# Tuning a minibinder against 30S ribosomal protein S11

The target is 30S ribosomal protein S11.

Target sequence: MVSKFLKKSNEKGIIHIQSTRNNTVLTLTDLQGNTKCWSSSGNLGFKNSRKSTSYAAQAVAELIASKALNLGIESVILKIKGLGYGKLTAIRALSKSNLNITQIIERTPIAHNGCRAPKKRRV

Starting binder sequence: GLYVFRNRVEIDGQVVYESEIRYDSDAGETYILVVPRAEENREEALRIMIERAREELRRQRHPHIREMLEVMIETLEIKLKKEQ

In silico complex, binder last:
């Protein structure tokens, strides 16, 4: 790659946050969906600890934010899948970075829709 | 069914901030949007939005909708700290 003279101001990207009970994966793509980089808590060497999952999510988010900025991506849309414990930590870490978060979009897998919605509430 | 929570803050006749949650329970999809609409009064608008979202969270019993409201509130709080 030619040096920093290829500065790409105003580039936008999408950070996909996928959280399961054991792992948090962040993937940086462009607006067309082409993957630019990714990392995960497993990839960073975090192992069996519930606390490590939250700290691992923060570490993954910080790494992805740094990589995005090195690629000249300054604004991102967050796309979140699943609602694990590490998602709020990842959002917080990304928000503290120099990235500008313009939208947050969450998509939950359909499985929880297999039961009827809760009945009306009682006082 | 479709759940929609819209939170639009006007100060001095100007819309300053807007947020929205849409949850389609049949598709299992949620959309959260948080958008500034003006540059002035953002801190005050965000404080109002957070209070309204917390009130809705207190009323809401559906676990998924509650979690989405918590995500929105956390996002709003981070944006508020950036305005301070």
């Amino acid at each position: 790659m030619v040096s920093k003279f290829l500065k790409k101001s105003n580039e936008k990207g999408i950070i996909h946050i996928q959280s399961t009970r054991n792992n948090t994966v962040l993937t940086l793509t462009d607006l067309q969906g082409n993957t630019k980089c990714w990392s995960s808590s497993g990839n960073l060497g975090f192992k069996n600890s519930r606390k490590s999952t939250s700290y691992a999510a923060q570490a993954v988010a910080e790494l992805i934010a740094s990589k995005a900025l090195n690629l000249g991506i300054e604004s991102v849309i967050l796309k979140i899948k699943g609602l694990g414990y590490g998602k709020l930590t990842a959002i917080r870490a990304l928000s503290k970075s120099n990235l500008n978060i313009t939208q947050i979009i969450e998509r939950t897998p359909i499985a929880h829709n297999g039961c009827r919605a809760p009945k009306k509430r009682r006082v | 069914g479709l759940y929609v929570f819209r939170n639009r803050v006007e100060i001095d006749g100007q819309v300053v901030y807007e947020s929205e949650i849409r949850y389609d329970s049949d598709a299992g999809e949620t959309y959260i949007l948080v958008v500034p609409r003006a540059e002035e009064n953002r801190e005050e608008a965000l404080r109002i939005m957070i209070e309204r979202a917390r009130e809705e969270l207190r009323r809401q019993r559906h676990p998924h909708i509650r979690e989405m409201l918590e995500v929105m509130i956390e996002t709003l709080e981070i944006k508020l700290k950036k305005e301070q």

All structures and binding outcomes described here come from computation, and none has been measured.

## Trial 1: E67I

The starting design serves as the first parent sequence. E67I replaces an acidic side chain in its second helix with a branched hydrophobic one. The parent has no reliable placement on the target, so the partners of Glu67 are unknown.

The variant is predicted to bind more weakly and is set aside. Its placement is also uncertain, leaving no contacts to explain the result.

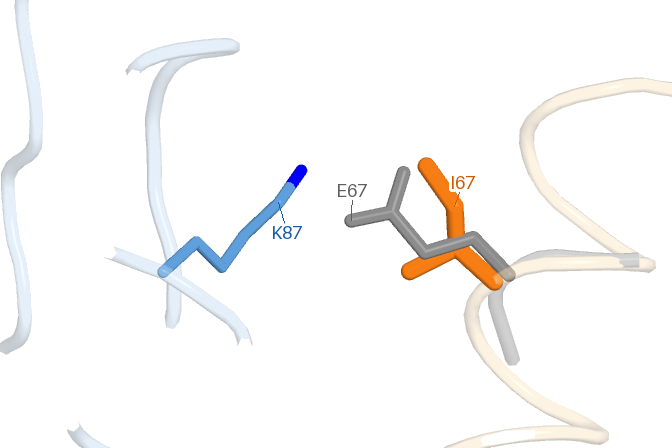
E67I near target Lys87, with the old binder laid onto the new pose, the old side chain in gray, the new one in orange and the target residue in blue. Here and below, any dashes link polar atoms that lie close in one sampled model; only those that persist from model to model count as bonds in the text.

## Trial 2: H64N

H64N, also in the binder's second helix, exchanges an imidazole ring for a smaller amide. No contacts can be assigned to His64 with confidence.

Predicted binding is weaker, so the parent sequence stays. Both side chains can form hydrogen bonds, but without a trustworthy pose the cause of the difference remains open.

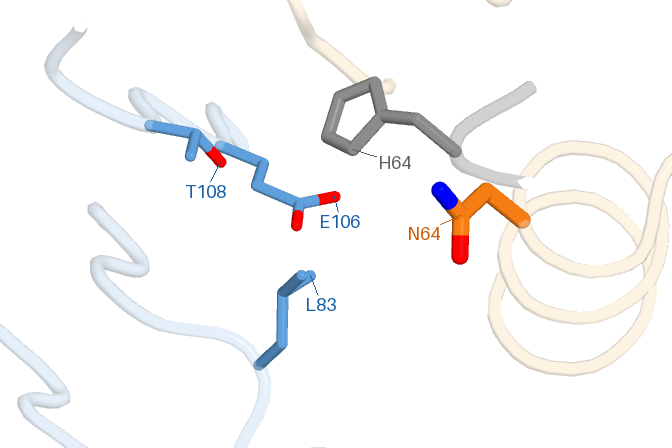
H64N with target Leu83, Glu106 and Thr108.

## Trial 3: A27G and E39N

Two binder loop residues change together, neither with known target partners. A27G removes a methyl group and frees the backbone, while E39N replaces a negative charge with a neutral amide.

This pair is predicted to bind more weakly and is dropped. The complex is still poorly defined, and the effects of the two mutations cannot be separated.

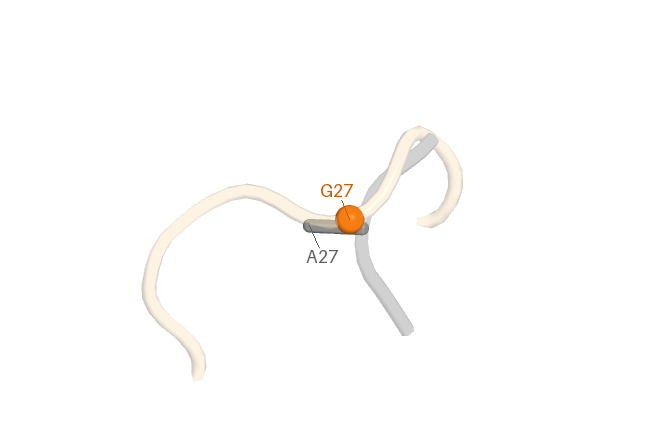
A27G with the old binder laid onto the new pose and no target residue near enough to draw.

## Trial 4: V34F

V34F puts a large aromatic ring on the binder's third strand, in place of a small branched side chain whose contacts are uncertain.

The variant is predicted to bind far more tightly and becomes the parent sequence. The binder now has a well-defined pose, in which Phe34 forms a backbone hydrogen bond with target Thr102 and packs against target Thr102 and Ile104. Valine could make the same backbone bond, so the likely advantage is the ring's greater reach and surface, which may hold the binder's strand against the target's.

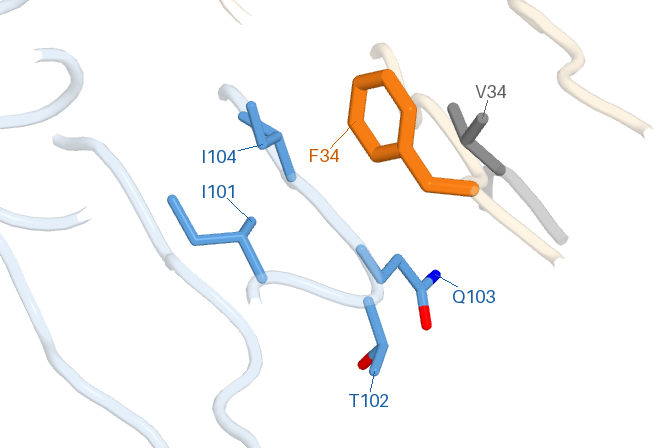
V34F with target Ile101, Thr102, Gln103 and Ile104.

## Trial 5: K79G

K79G removes a side chain from the binder's second helix. In the parent sequence, Lys79 hydrogen-bonds to Asn100 and to the backbone of Ile101, both in a target loop.

The model predicts much weaker binding, and lysine is retained. Gly79 makes no consistent contact with the target. Losing the hydrogen bonds probably releases this part of the helix from the loop, and glycine's flexibility may also destabilize the helix itself.

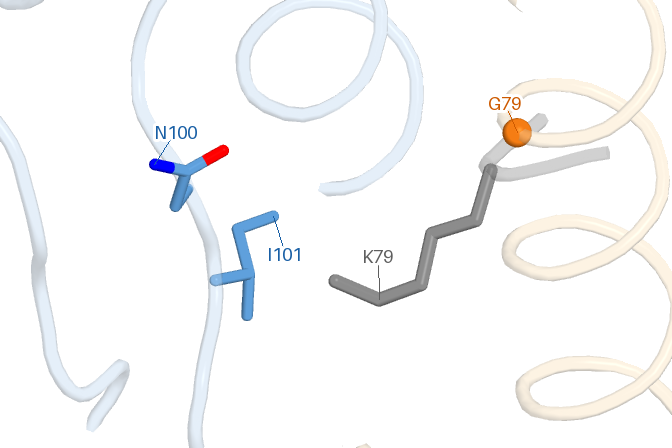
K79G with target Asn100 and Ile101.

## Trial 6: V71F and T75W

V71F and T75W place aromatic rings on successive turns of the binder's second helix. Val71 and Thr75 both graze target Ile91 and Ile104, and Thr75 also just reaches target Ser95.

The double mutant is predicted to bind far more weakly and is discarded. It can no longer be placed reliably on the target. Light contact need not mean spare room: one or both rings may be too bulky to fit between the helix and the target.

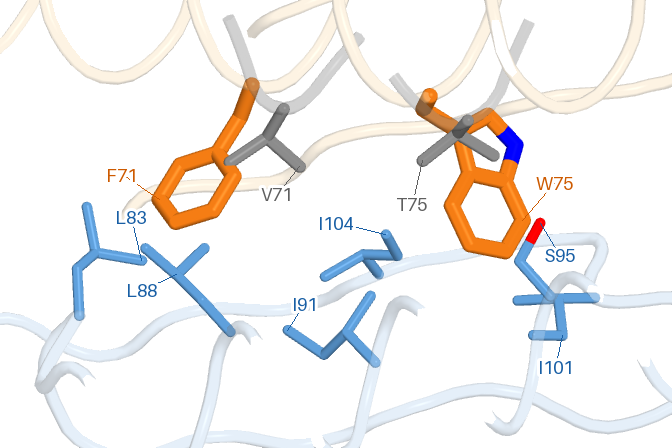
V71F and T75W with target Leu83, Leu88, Ile91, Ser95, Ile101 and Ile104.

## Trial 7: G28N and T75I

G28N adds an amide side chain to the binder's third strand, where Gly28 shares a backbone hydrogen bond with target Thr108. T75I makes the helix more hydrophobic where Thr75 brushes target Ile91, Ser95 and Ile104.

Predicted binding is about the same, and neither mutation is kept. Asn28 preserves the backbone bond, adds a hydrogen bond to the backbone of target Thr108, and rests against that residue and target Ile110. Ile75 meets target Ile101. Elsewhere, binder Glu74 gains packing with target Arg92, while binder Phe34 loses its packing with target Ile104. That loss may offset the gains.

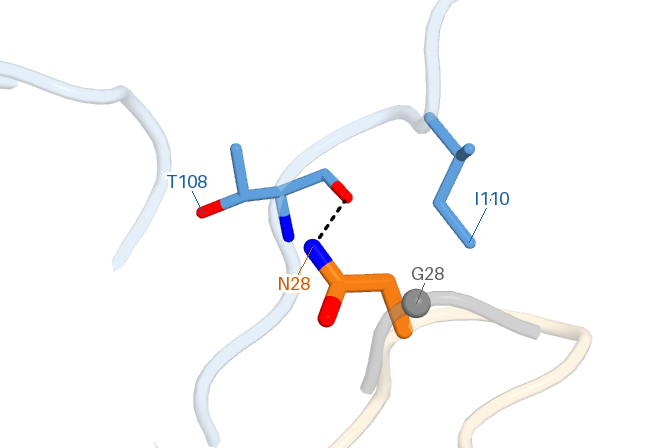
G28N with target Thr108 and Ile110.

## Trial 8: G28K

G28K gives the same strand position a long, positively charged side chain. The binder's Gly28 engages target Thr108 only through a backbone hydrogen bond.

The variant is predicted to bind about as tightly as the parent sequence, which stays in place. Lys28 keeps the backbone bond and adds no contact, suggesting that the main chain does the useful work here.

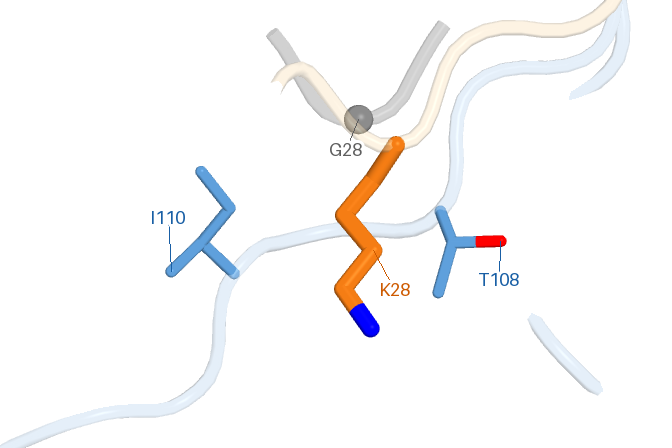
G28K with target Thr108 and Ile110.

## Trial 9: Y31I

In the middle of the binder's third strand, Tyr31 lies against target Ile105. Y31I replaces its ring with a smaller aliphatic side chain.

Binding is predicted to be tighter, and Y31I joins V34F in the parent sequence. Ile31 packs against both Gln103 and Ile105 of the target, and binder Glu74 picks up packing with target Arg92. Alternate residues of a strand point the same way, so Gln103 and Ile105 offer a shared surface that isoleucine may fit better. Its branching close to the backbone also suits a strand.

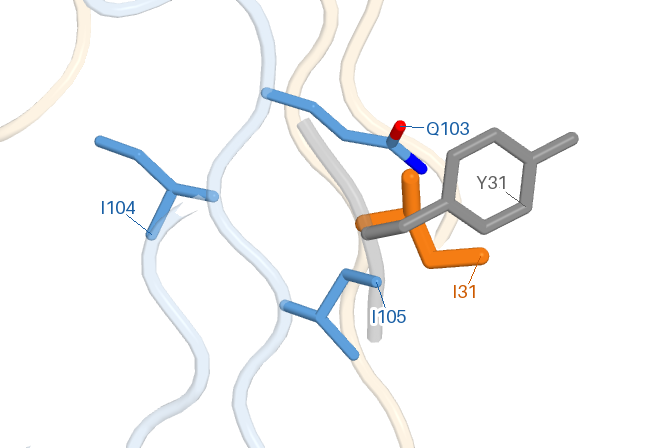
Y31I with target Gln103, Ile104 and Ile105.

## Trial 10: E67D

E67D shortens an acidic side chain in the binder's second helix by one methylene group. In the current parent sequence, Glu67 forms a salt bridge with target Lys87.

The mutant is predicted to bind more weakly, so glutamate stays. Asp67 touches target Leu88 but lacks the salt bridge. Since the charge is unchanged, shorter reach is a plausible cause, along with aspartate's lower preference for helices.

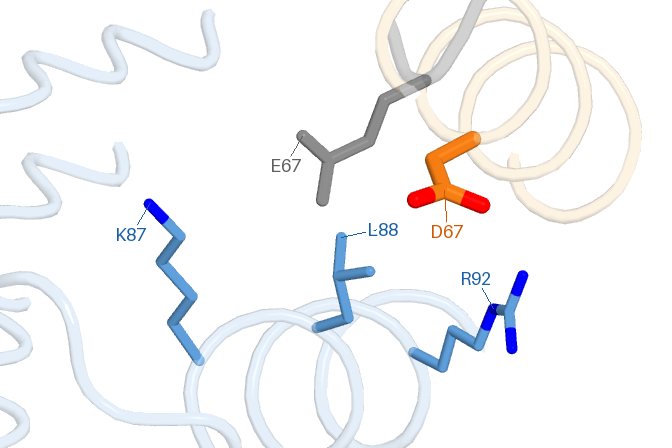
E67D with target Lys87, Leu88 and Arg92.

## Trial 11: L33T and I78D

L33T and I78D turn two hydrophobic binder residues polar. Leu33, on the third strand, rests on target Gln103. Ile78, on the second helix, lies against Ser95 and Lys96 at the end of a target helix.

Together they are predicted to tighten binding, and both enter the parent sequence. Thr33 keeps the contact with Gln103. Asp78 keeps its predecessor's packing while adding a hydrogen bond to Ser95 and a salt bridge with Lys96. Binder Glu67 also gains packing with target Leu88, and binder Glu74 loses its packing with target Arg92.

A carboxylate complements a hydroxyl and a positive charge, which makes Asp78 an appealing explanation. However, threonine favors strands and could contribute too, and neither mutation is tested alone.

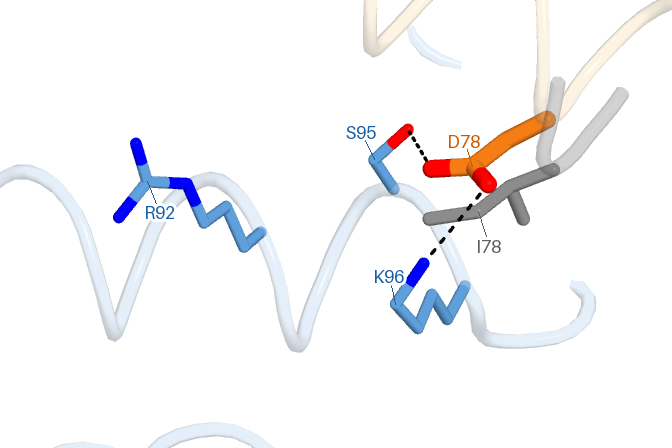
I78D with target Arg92, Ser95 and Lys96.

## Trial 12: F34Y

F34Y adds a hydroxyl to the ring of binder Phe34, which bonds to the backbone of target Thr102 and packs against target Thr102 and Ile104.

There is little change in predicted binding, and phenylalanine remains. Tyr34 holds the backbone bond and the contact with Ile104, though it no longer packs against Thr102. Either aromatic ring seems sufficient, perhaps because both reach the hydrophobic Ile104.

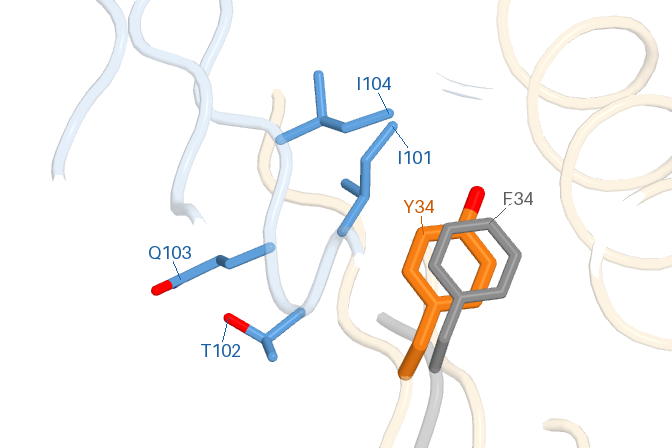
F34Y with target Ile101, Thr102, Gln103 and Ile104.

## Trial 13: F34G

F34G takes away the whole side chain at this strand position, including the ring that sits on target Thr102 and Ile104.

The variant is predicted to bind more weakly and is not carried forward. Gly34 still makes the backbone bond to Thr102, but the packing is gone. Taken with valine and tyrosine, this suggests that a large ring supplies something backbone pairing alone cannot. Glycine may also loosen the strand.

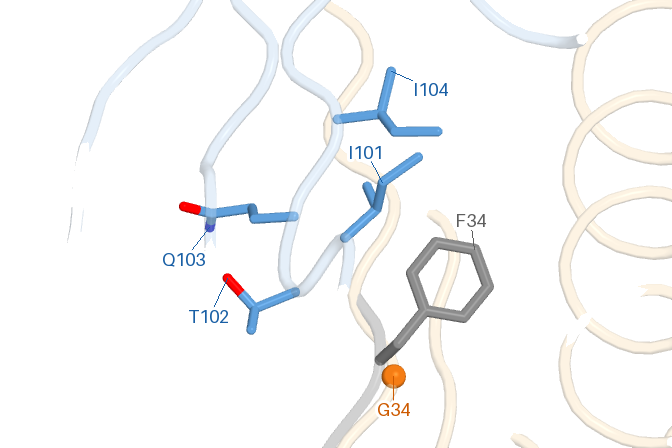
F34G with target Ile101, Thr102, Gln103 and Ile104.

## Trial 14: T30N

T30N swaps one small polar residue for another on the binder's third strand, where the backbone of Thr30 pairs with that of target Glu106.

Modelled binding is essentially unchanged, and the parent sequence stands. Asn30 makes the same backbone bond. Target Glu106 gains a hydrogen bond from binder His64, but also finds the negative charge of binder Glu67 nearby. These effects may cancel, or both may be small.

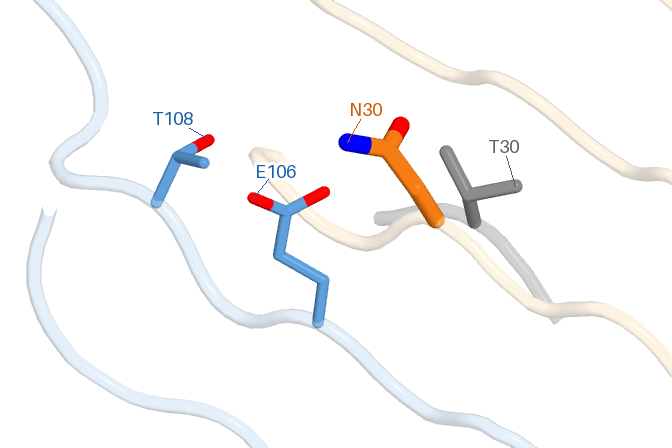
T30N with target Glu106 and Thr108.

## Trial 15: I32F and K79Y

I32F introduces a ring on the binder's third strand, where Ile32 pairs with the backbone of target Ile104. K79Y introduces another on the second helix, replacing the lysine that hydrogen-bonds to target Asn100 and the Ile101 backbone.

The result is predicted to bind far more weakly, and both mutations are rejected. Phe32 keeps the backbone bond and adds packing against Ile104. Tyr79 bonds to the Ile101 backbone but not to Asn100, and binder Asp78 loses its salt bridge with target Lys96. Disruption of this polar cluster would agree with K79G, although crowding by Phe32 cannot be excluded.

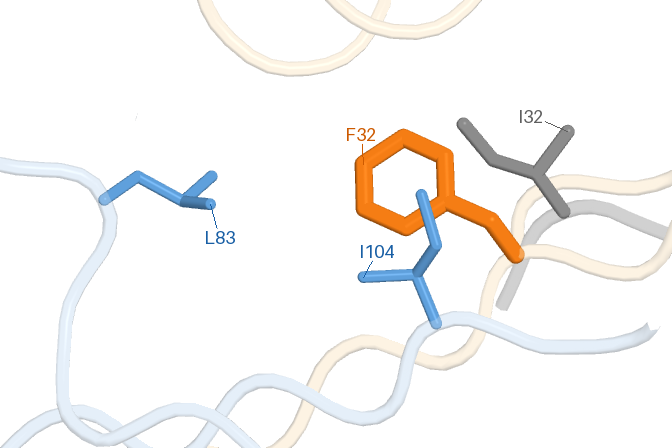
I32F with target Leu83 and Ile104.

## Trial 16: H64S and V71I

On the binder's second helix, H64S shrinks a residue that only skims target Glu106. V71I slightly enlarges one in light contact with target Leu88, Ile91 and Ile104.

The variant is predicted to bind much as the parent sequence does and is not adopted. Ser64 has no lasting target contact, while Ile71 settles against Leu88 and Ile91. Meanwhile, packing is lost between binder Ile31 and target Gln103 and between binder Phe34 and target Thr102, and binder Glu67 comes close to the like charge of target Glu106. Closer helix packing may be paid for along the strand.

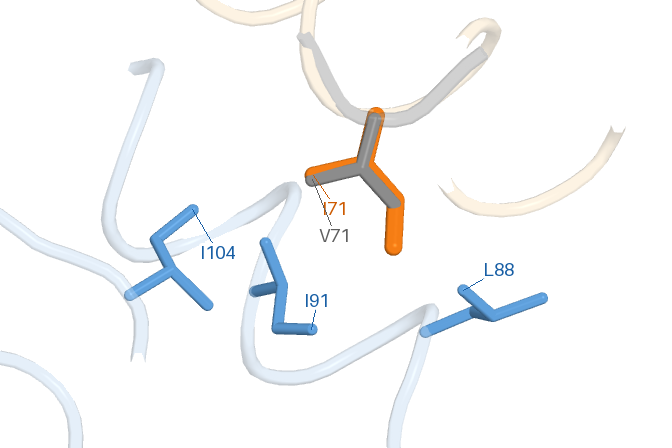
V71I with target Leu88, Ile91 and Ile104.

## Trial 17: K82R

Near the end of the binder's second helix, Lys82 hydrogen-bonds to the backbone of target Ser95, Ser97 and Leu99. K82R keeps the positive charge but spreads it over a flat guanidinium group.

Predicted affinity holds about level, and lysine is kept. Arg82 reaches the backbone of Ser95 and Ser97 but misses Leu99. Either long, positive donor appears able to serve these carbonyl groups.

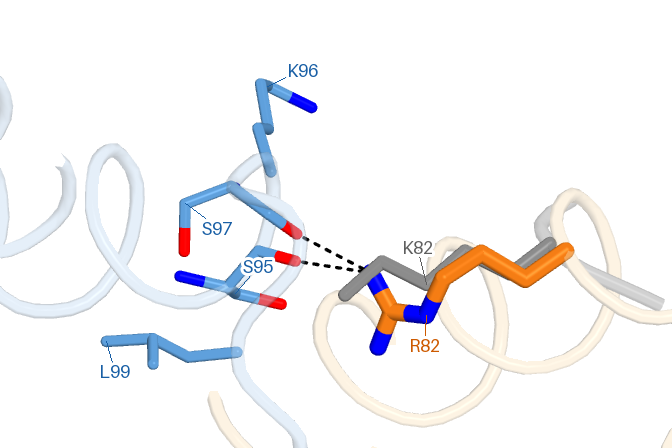
K82R with target Ser95, Lys96, Ser97 and Leu99.

## Trial 18: G28L

G28L places a hydrophobic side chain on the binder's third strand, where Gly28 pairs with the backbone of target Thr108.

The prediction shows no appreciable change in binding, so glycine stays. Leu28 retains the backbone bond and leans against target Ile110. As with asparagine and lysine, the side chain seems to matter little at this end of the strand.

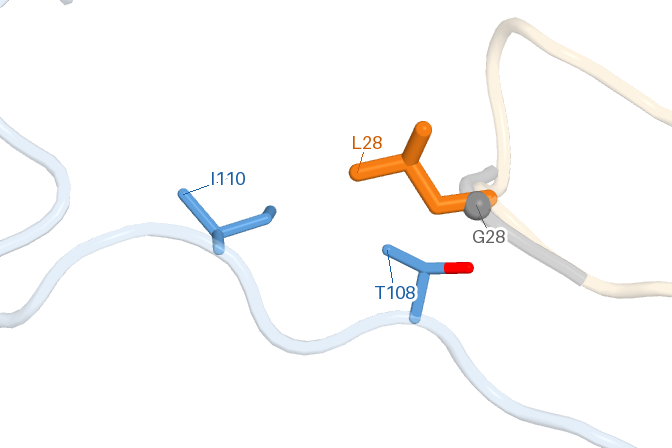
G28L with target Thr108 and Ile110.

## What the target wants from a binder

The best design is the variant from trial 11, which carries Y31I, L33T, V34F and I78D and is predicted to bind far more tightly than the start.

Final binder sequence: GLYVFRNRVEIDGQVVYESEIRYDSDAGETIITFVPRAEENREEALRIMIERAREELRRQRHPHIREMLEVMIETLEDKLKKEQ

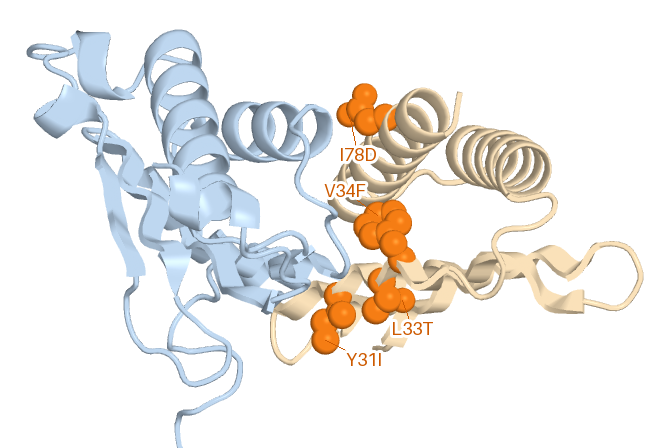
The final complex, with the target in pale blue, the binder in pale orange and the side chains that differ from the start as orange spheres.

The predictions favor a binder strand that pairs with the target's backbone, joining binder positions 28, 30, 32 and 34 to target Thr108, Glu106, Ile104 and Thr102. They prefer an aromatic ring at 34 against target Ile104, and isoleucine over tyrosine at 31 against target Gln103 and Ile105. Positions 28 and 30 tolerate the substitutions tried.

Along the binder's second helix, they favor polar side chains matched in charge and reach: lysine at 79 for target Asn100 and Ile101, lysine or arginine at 82 for the target backbone near Ser95, and glutamate over aspartate or isoleucine at 67. Binder Asp78, facing target Ser95 and Lys96, is favored in combination with Thr33 on the binder's strand. The final model also shows salt bridges from binder Glu29 and Glu74 to target Arg107 and Arg92, and possible repulsion between binder Lys81 and target Lys96, though no trial mutates these positions.

The predictions argue against glycine at 34 or 79, asparagine at 64, and paired aromatic substitutions at 71 and 75 or at 32 and 79. They also caution against judging a mutation by its local contacts, since added packing brings no predicted benefit in several variants that lose contacts elsewhere.